The target is an HTH hxlR-type domain-containing protein from Mammaliicoccus, possibly a single domain of it: MTSINEVKIEQNINHLIQNYGIQLLNYMSDCERDEKALLSVFDKVDDQIIKASLELLKQNNLINIRTEEIMPPNIYYHLTKDGELILQMIYKFESLNFE

The starting binder is an 85-residue minibinder: QEFRRKKSSEELIAYAERKLAEIGDRLIKNAKDSSEAKRIEKLFLFSVAIFTRNFEKRQKKGDGVEFVETAIEEFEDAFEEFIKN

Co-folded model of the target and the binder:
């Protein structure tokens, strides 16, 4: 039964790899990030592309949000435990490349 | 050995993916319930894709088998520690 979900997971992975998903995880590596700061770091990229990748990361439980109850509300993104593992794997594989 | 003679980066990546799949299947089989198994499978598939992308970007000849085996050990260690905690 795993093959049905494998196709959907691979599609999500490919989207994230092609649309800044790894870079987004890296940006959250040491603290939560507010949405405005995150979008300003990726100012050369359409906001909707970045927001779609954030939504996909959240749907896959690699990140989560914290909302401040102010007007207008502030949204903050942070890694989950699952997201931390994925980022750890990114760093491990990058460190094993031959420079 | 046979994959020493076939040291193309594509062959090394395929070898690594097979070895990682063996680890992933064991972790999924040993999961405490189906929810944990699905979580591990998802994280495993993400990790394999990241490995493949990074390895393809920084391919080297000559020492690839030992390098790949090190990456496999790091993968196994990281996942086993993650599951334990």

The site is a largely hydrophobic surface formed by the target's helical residues I9, I13, L16, I17, I22, L85, I86, M89, I90 and F93 and loop residues L62, L96 and F98. Polar E6, E10, N60, D82 and K92 accompany them. The binder faces it mainly with helices 2 and 3.

Every structure and binding outcome here comes from computational prediction, with nothing measured. Each variant mutates the template, the best binder so far, and is ranked against it.

## Variant 1: F82L

Binder F82, on helix 3, lies against target K81, D82 and L85. How does a leucine fare here?

The variant ranks higher, and F82L enters the template. L82 touches only target L85, while binder I83 also reaches L85 and binder E74 meets target L96. Shedding a bulky ring beside charged residues may let the helix settle better.

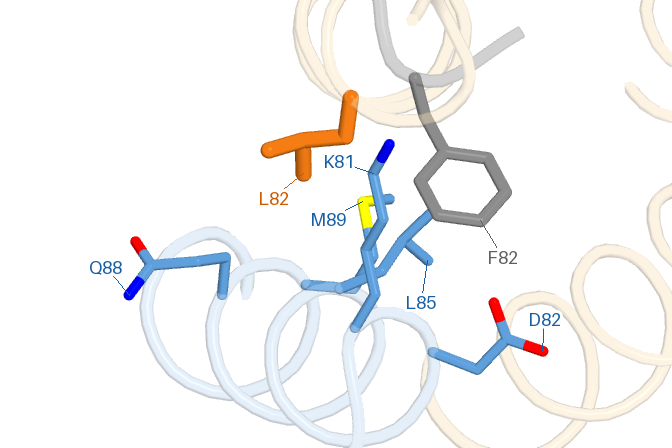
F82L beside target K81, D82 and L85, with the old side chain gray, the new one orange and target residues blue. Each close-up shows one of several predicted models, with close polar atoms joined by dashes; the text counts only contacts that most of the models share.

## Variant 2: F67Y

On helix 3, binder F67 contacts target F93, L96 and F98. What does adding a hydroxyl do?

It yields a lower-ranking variant. Y67 keeps target L96 and F98 but loses F93, suggesting that in this template the ring shifts to accommodate its polar tip.

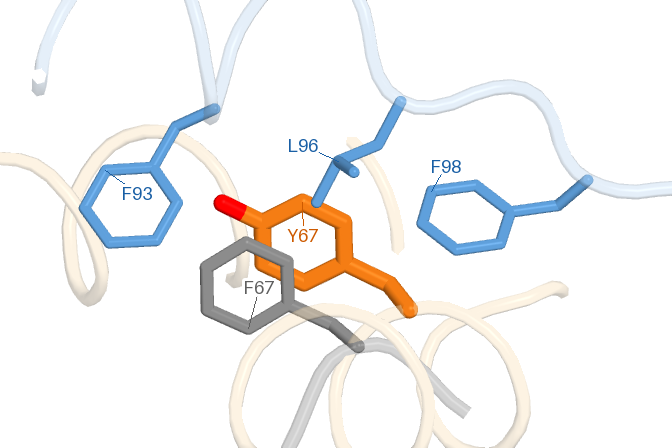
F67Y with target F93, L96 and F98.

## Variant 3: L43M

Binder L43, on helix 2, rests on target D82, L85 and I86. How does methionine compare?

It ranks far lower. M43 misses target L85, and distant binder residues R58, F67 and T70 lose target F98. Branched leucine probably seats the helix more firmly than flexible methionine.

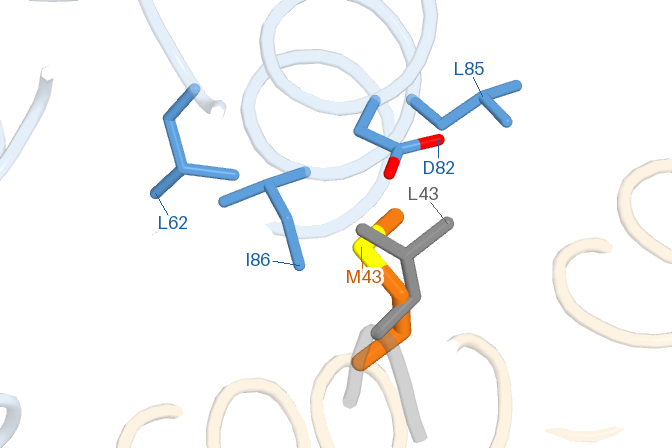
L43M near target D82, L85 and I86.

## Variant 4: I50Y, N54K, R58A

Along helix 2, binder I50 touches target I90 and F93, and N54 touches F93. Binder R58 contacts target F98 and hydrogen-bonds to the backbone of target L96. What happens when all three change?

The combination ranks lower. Y50 adds target I17 and a hydrogen bond to target E94, while K54 forms a salt bridge with E94 and touches F98. A58 keeps F98 but loses the backbone bond. That loss or tyrosine's bulk could outweigh the gains.

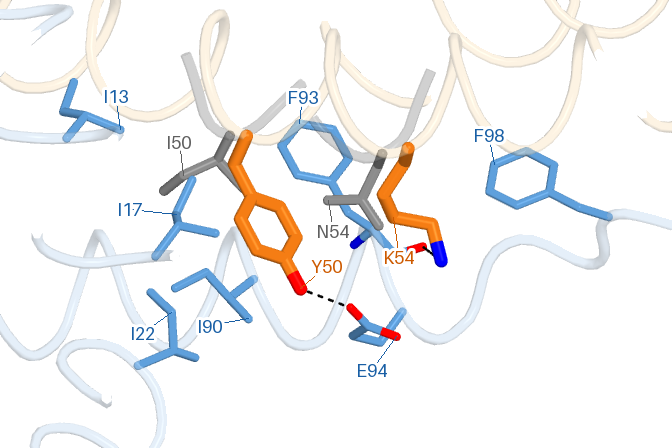
I50Y and N54K among target I17, I90, F93, E94 and F98.

## Variant 5: D25E, E41D, F79A

Binder D25 on helix 1 has no lasting target contact, E41 on helix 2 touches target M1, and F79 on helix 3 covers target L85 and M89. Where does this trio rank?

Far lower than the template. None of the new side chains holds a contact, and binder L43 loses target L85. Removing the F79 ring from a hydrophobic patch is a plausible cause, though it is not tested alone.

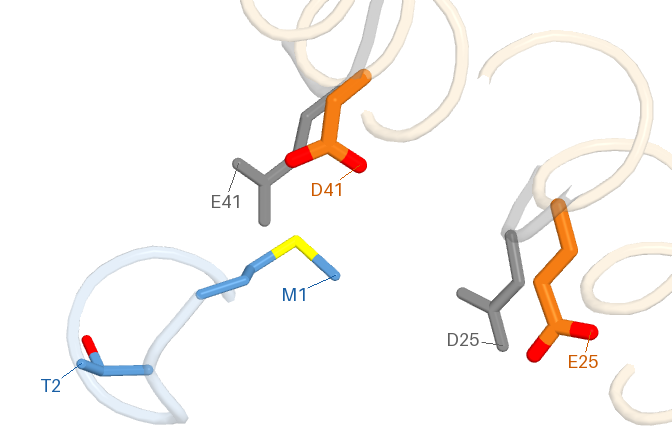
E41D and D25E with target M1 and T2.

## Variant 6: I28T

Binder I28, on helix 1, touches target M1. What comes of a smaller, polar threonine?

The ranking is lower. T28 has no persistent target contact, and binder R58 loses its bond to the target L96 backbone. Isoleucine may help support the binder's fold, but the contacts leave this distant effect unexplained.

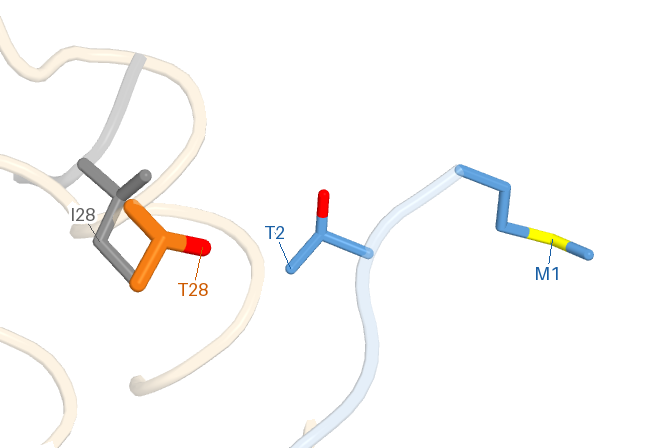
I28T near target M1 and T2.

## Variant 7: F75S

The ring of binder F75, on helix 3, lies on target M89 and F93. What is the effect of serine?

This variant ranks much lower. S75 only grazes those residues, and binder S47 loses target M89. A small polar side chain likely leaves a gap in the hydrophobic center of the interface.

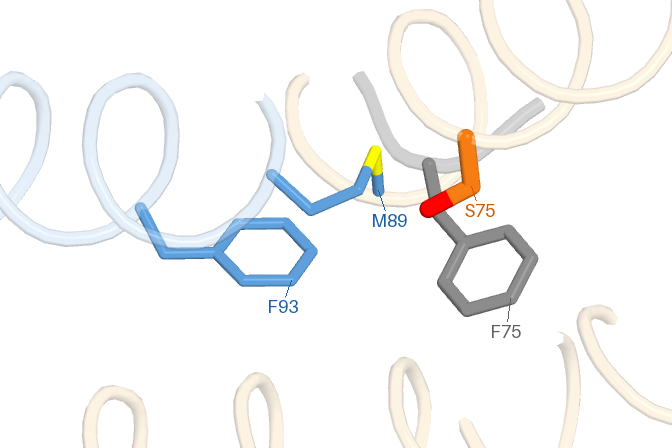
F75S opposite target M89 and F93.

## Variant 8: K42L, F46M, I50M

On helix 2, binder K42 touches target N60 and hydrogen-bonds to its backbone. Binder F46 nestles among target I13, L16, N60, L62 and I86, and I50 meets target I90 and F93. How do the three replacements do?

They rank far lower, and the binder cannot be placed reliably, so its new contacts are unknown. Losing the well-surrounded F46 ring may matter most, but the mutations cannot be separated.

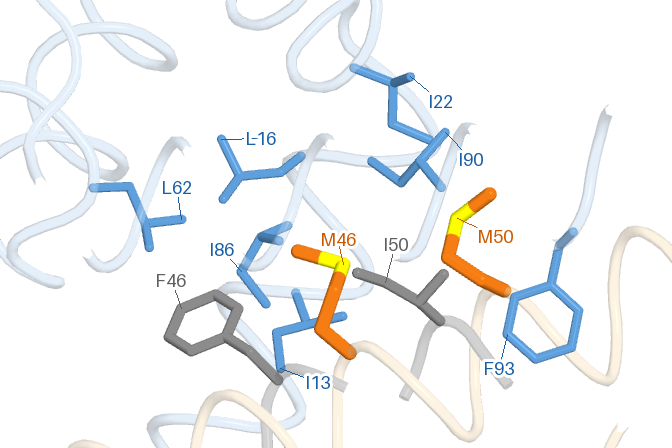
F46M and I50M with target I13, L16, L62, I86, I90 and F93.

## Variant 9: A78S

Binder A78, on helix 3, only brushes target M89 and K92. Does serine change anything?

The ranking is essentially unchanged, and the template keeps alanine. S78 contacts both residues more fully, while binder F67 and T70 lose target L96. Gains and losses may cancel.

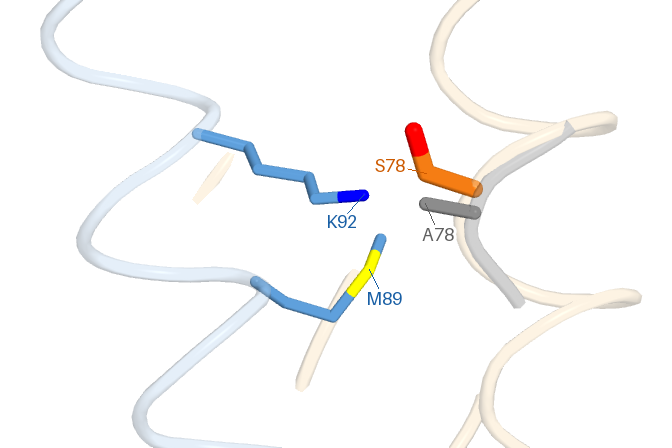
A78S beside target M89 and K92.

## Variant 10: K42V, F67Y, E74I

Binder K42 touches target N60 and bonds to its backbone. On helix 3, binder F67 contacts target F93, L96 and F98, and E74 touches L96. What do these mutations achieve together?

The variant ranks higher, and all three join F82L in the template. V42 gives up the hydrogen bond but touches target I9 and N60. Y67 retains the old ring's partners, and I74 spans target M89, K92, F93 and L96. Since F67Y alone ranked lower, the gain plausibly comes from replacing charged side chains with hydrophobic ones at 42, 74 or both.

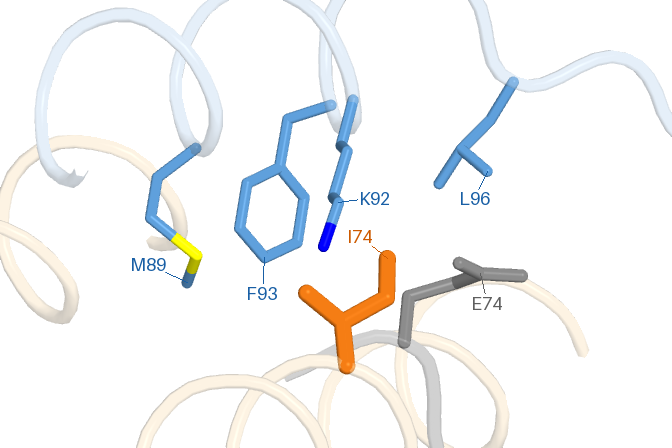
E74I among target M89, K92, F93 and L96.

## Variant 11: R58Q

Binder R58, on helix 2, lies against target L96 and F98 and hydrogen-bonds to the L96 backbone. How does glutamine perform?

It ranks far lower. Q58 keeps no regular target contact. Although glutamine can donate hydrogen bonds, it seems to lack the reach arginine has toward this loop.

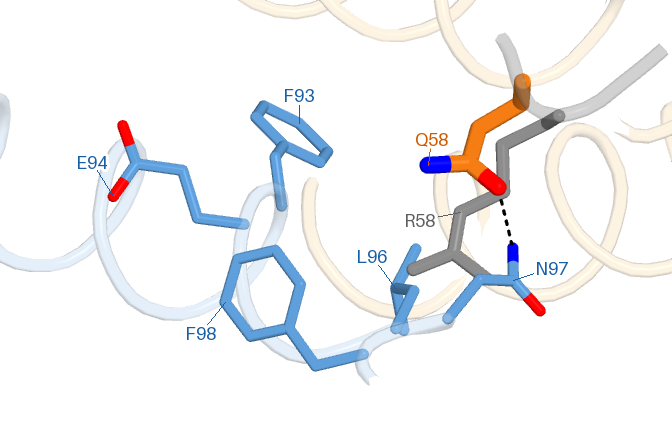
R58Q near target L96, N97 and F98.

## Variant 12: F75I

Binder F75 still covers target M89 and F93. What if it becomes isoleucine?

The result ranks lower. I75 keeps both partners, but neighboring binder I74 loses target M89. Considering serine too, this position appears to want a broad ring, for which hydrophobicity alone is an incomplete substitute.

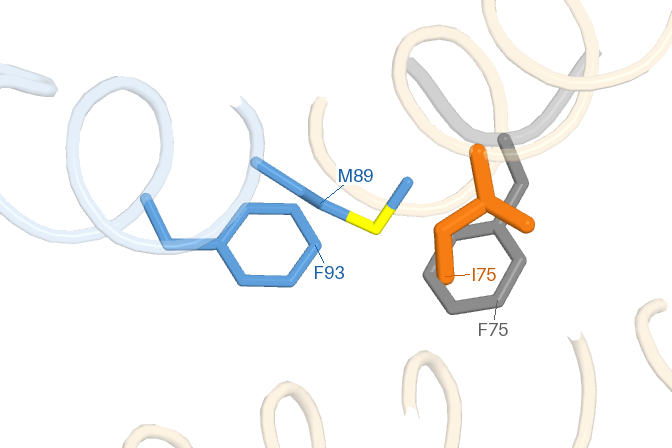
F75I against target M89 and F93.

## Variant 13: A49Q, N54K, R58A

On helix 2, binder A49 skims target I13 and I17, and N54 skims target F93. Binder R58 holds target L96 and F98. How does this set compare?

It ranks much lower. Q49 now rests on target I13 and I17, and K54 on target F93 and E94, but A58 loses L96 and scarcely reaches F98. Given R58Q, the missing arginine is the likeliest explanation.

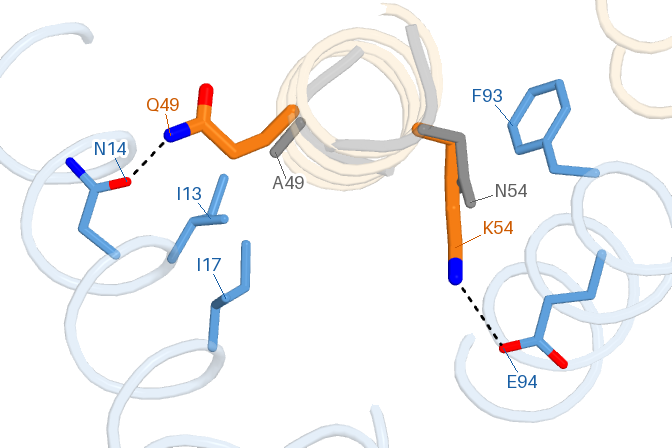
A49Q and N54K with target I13, I17, F93 and E94.

## Variant 14: I50Y, K61R, T70A

Binder I50 contacts target I90 and F93, while K61, also on helix 2, has no stable contact. On helix 3, binder T70 touches target L96 and F98. What follows from changing them?

A far lower ranking. Y50 adds target I22 and E94, hydrogen-bonding to the latter. R61 just grazes target N97, and A70 keeps threonine's partners. The contacts offer no clear cause, though tyrosine may crowd a space suited to isoleucine.

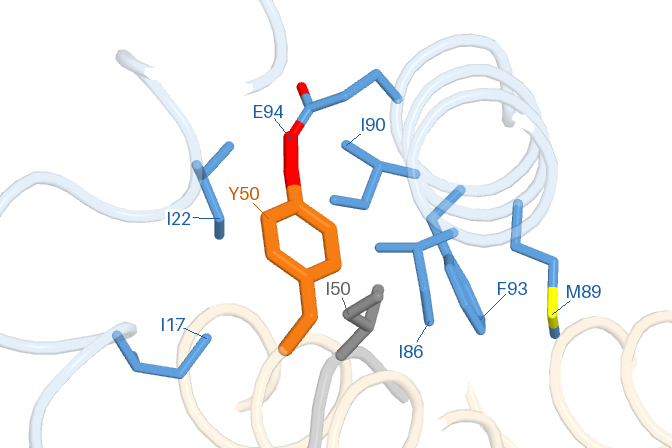
I50Y among target I22, I90, F93 and E94.

## Variant 15: K6E, R53M, T70A

Binder K6, on helix 1, makes no sustained target contact. Binder R53, on helix 2, touches target I22, and T70 touches target L96 and F98. Where does this variant land?

It ranks about level with the template, which is retained. Binder E6 stays clear of the target, M53 adds target I17, and A70 keeps both partners. Unless effects cancel, these positions are tolerant, making T70A an unlikely cause of the previous drop.

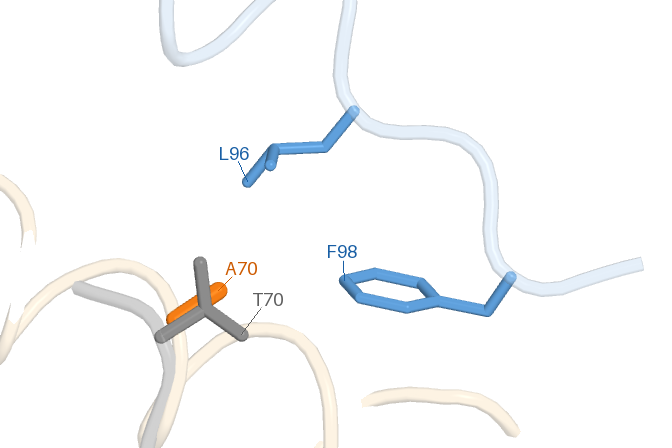
T70A beside target L96 and F98.

## Variant 16: A49Q, T70A, F75I

Binder A49 lightly touches target I13 and I17, T70 meets target L96 and F98, and F75 covers target M89 and F93. How do these mutations combine?

The variant ranks lower. Q49 contacts its neighbors more fully, and A70 and I75 keep their partners. The outcome resembles F75I alone, so losing the ring could account for it.

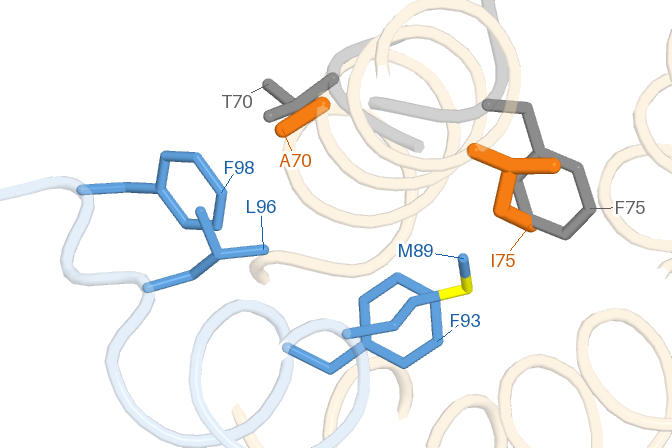
T70A and F75I with target M89, F93, L96 and F98.

## Variant 17: I50Y, T52V, T70A

Binder I50 sits on target I90 and F93, nearby T52 has no consistent target contact, and T70 touches target L96 and F98. What is the result here?

The ranking is far lower. Y50 again gains target I22 and a hydrogen bond to target E94. V52 stays off the target, and A70 keeps its contacts. Every variant carrying I50Y has ranked lower, which suggests a poor fit, although it is never tested alone.

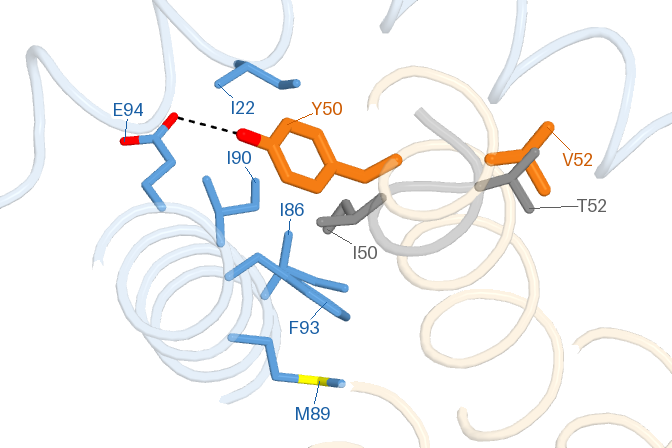
I50Y and T52V with target I22, I90, F93 and E94.

## Variant 18: R39K, L43F, F51W

On helix 2, binder R39 forms a salt bridge with target D82, L43 touches target D82 and I86, and F51 meets target F93. How do lysine and two larger side chains fare?

Together they rank far lower. K39 keeps the salt bridge, W51 keeps target F93, and F43 touches target L85, I86 and M89. The binder shifts, and its D63, E66 and T70 lose target F98. The added bulk probably pushes it out of position.

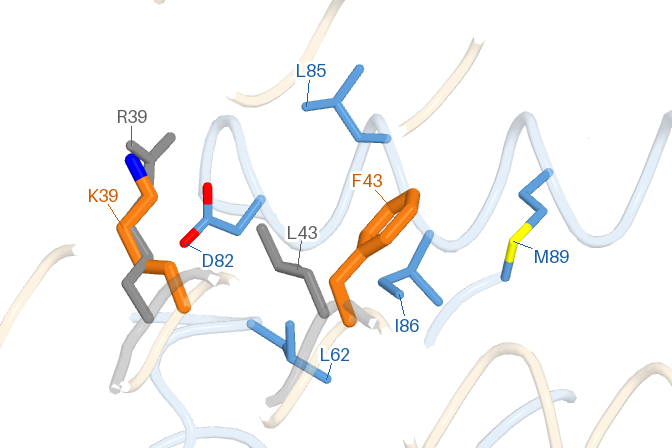
L43F and R39K near target D82, L85, I86 and M89.

## Variant 19: E41R

Binder E41, on helix 2, touches target I9 and sits near the similarly charged target E6. What does reversing its charge do?

The ranking hardly moves, and the template keeps glutamate. R41 retains target I9 and forms a salt bridge with target E6. Such a pair may add little if water already screens the charges.

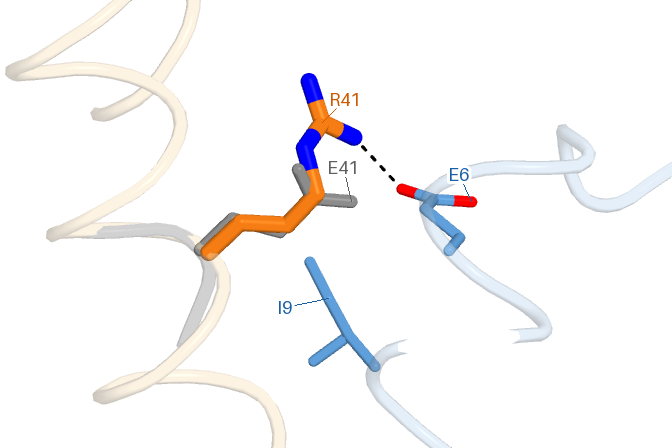
E41R with target E6 and I9.

## The resulting binder

The best design is variant 10, carrying K42V, F67Y, E74I and F82L. It ranks far higher than the starting binder, and its interface is predicted with confidence.

Its sequence is: QEFRRKKSSEELIAYAERKLAEIGDRLIKNAKDSSEAKRIEVLFLFSVAIFTRNFEKRQKKGDGVEYVETAIEIFEDAFEELIKN

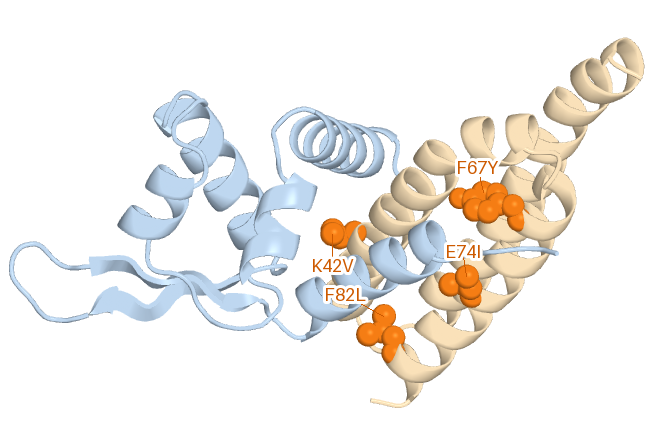
The whole final complex, with the target pale blue, the binder pale orange and side chains that differ from the start as orange spheres.

## What this target wants

The predictions favor closely fitted hydrophobic side chains on helices 2 and 3. The clearest preferences are phenylalanine at binder 75, over target M89 and F93, and leucine at binder 43, against target I86. Binder F46 fills the hollow around target I13, L16, L62 and I86, I50 meets target I90 and F93, and F79 looks worth keeping, though these are only changed in combinations. Leucine is preferred to phenylalanine at binder 82, and V42 and I74 are favored as a set with Y67.

Among polar side chains, the models favor a long arginine at binder 58, reaching the target L96 backbone and F98. Binder R39 pairs with target D82, although its contribution is not isolated. Binder positions 41, 53, 70 and 78 appear more forgiving.

The predictions argue against shortening binder R58 or F75, making I28 polar, or adding bulk at 43, 50 and 51. Extra hydrogen bonds and salt bridges to target E94 or E6 bring no evident gain in these variants, so predicted binding seems to depend more on fit than on added polar contacts.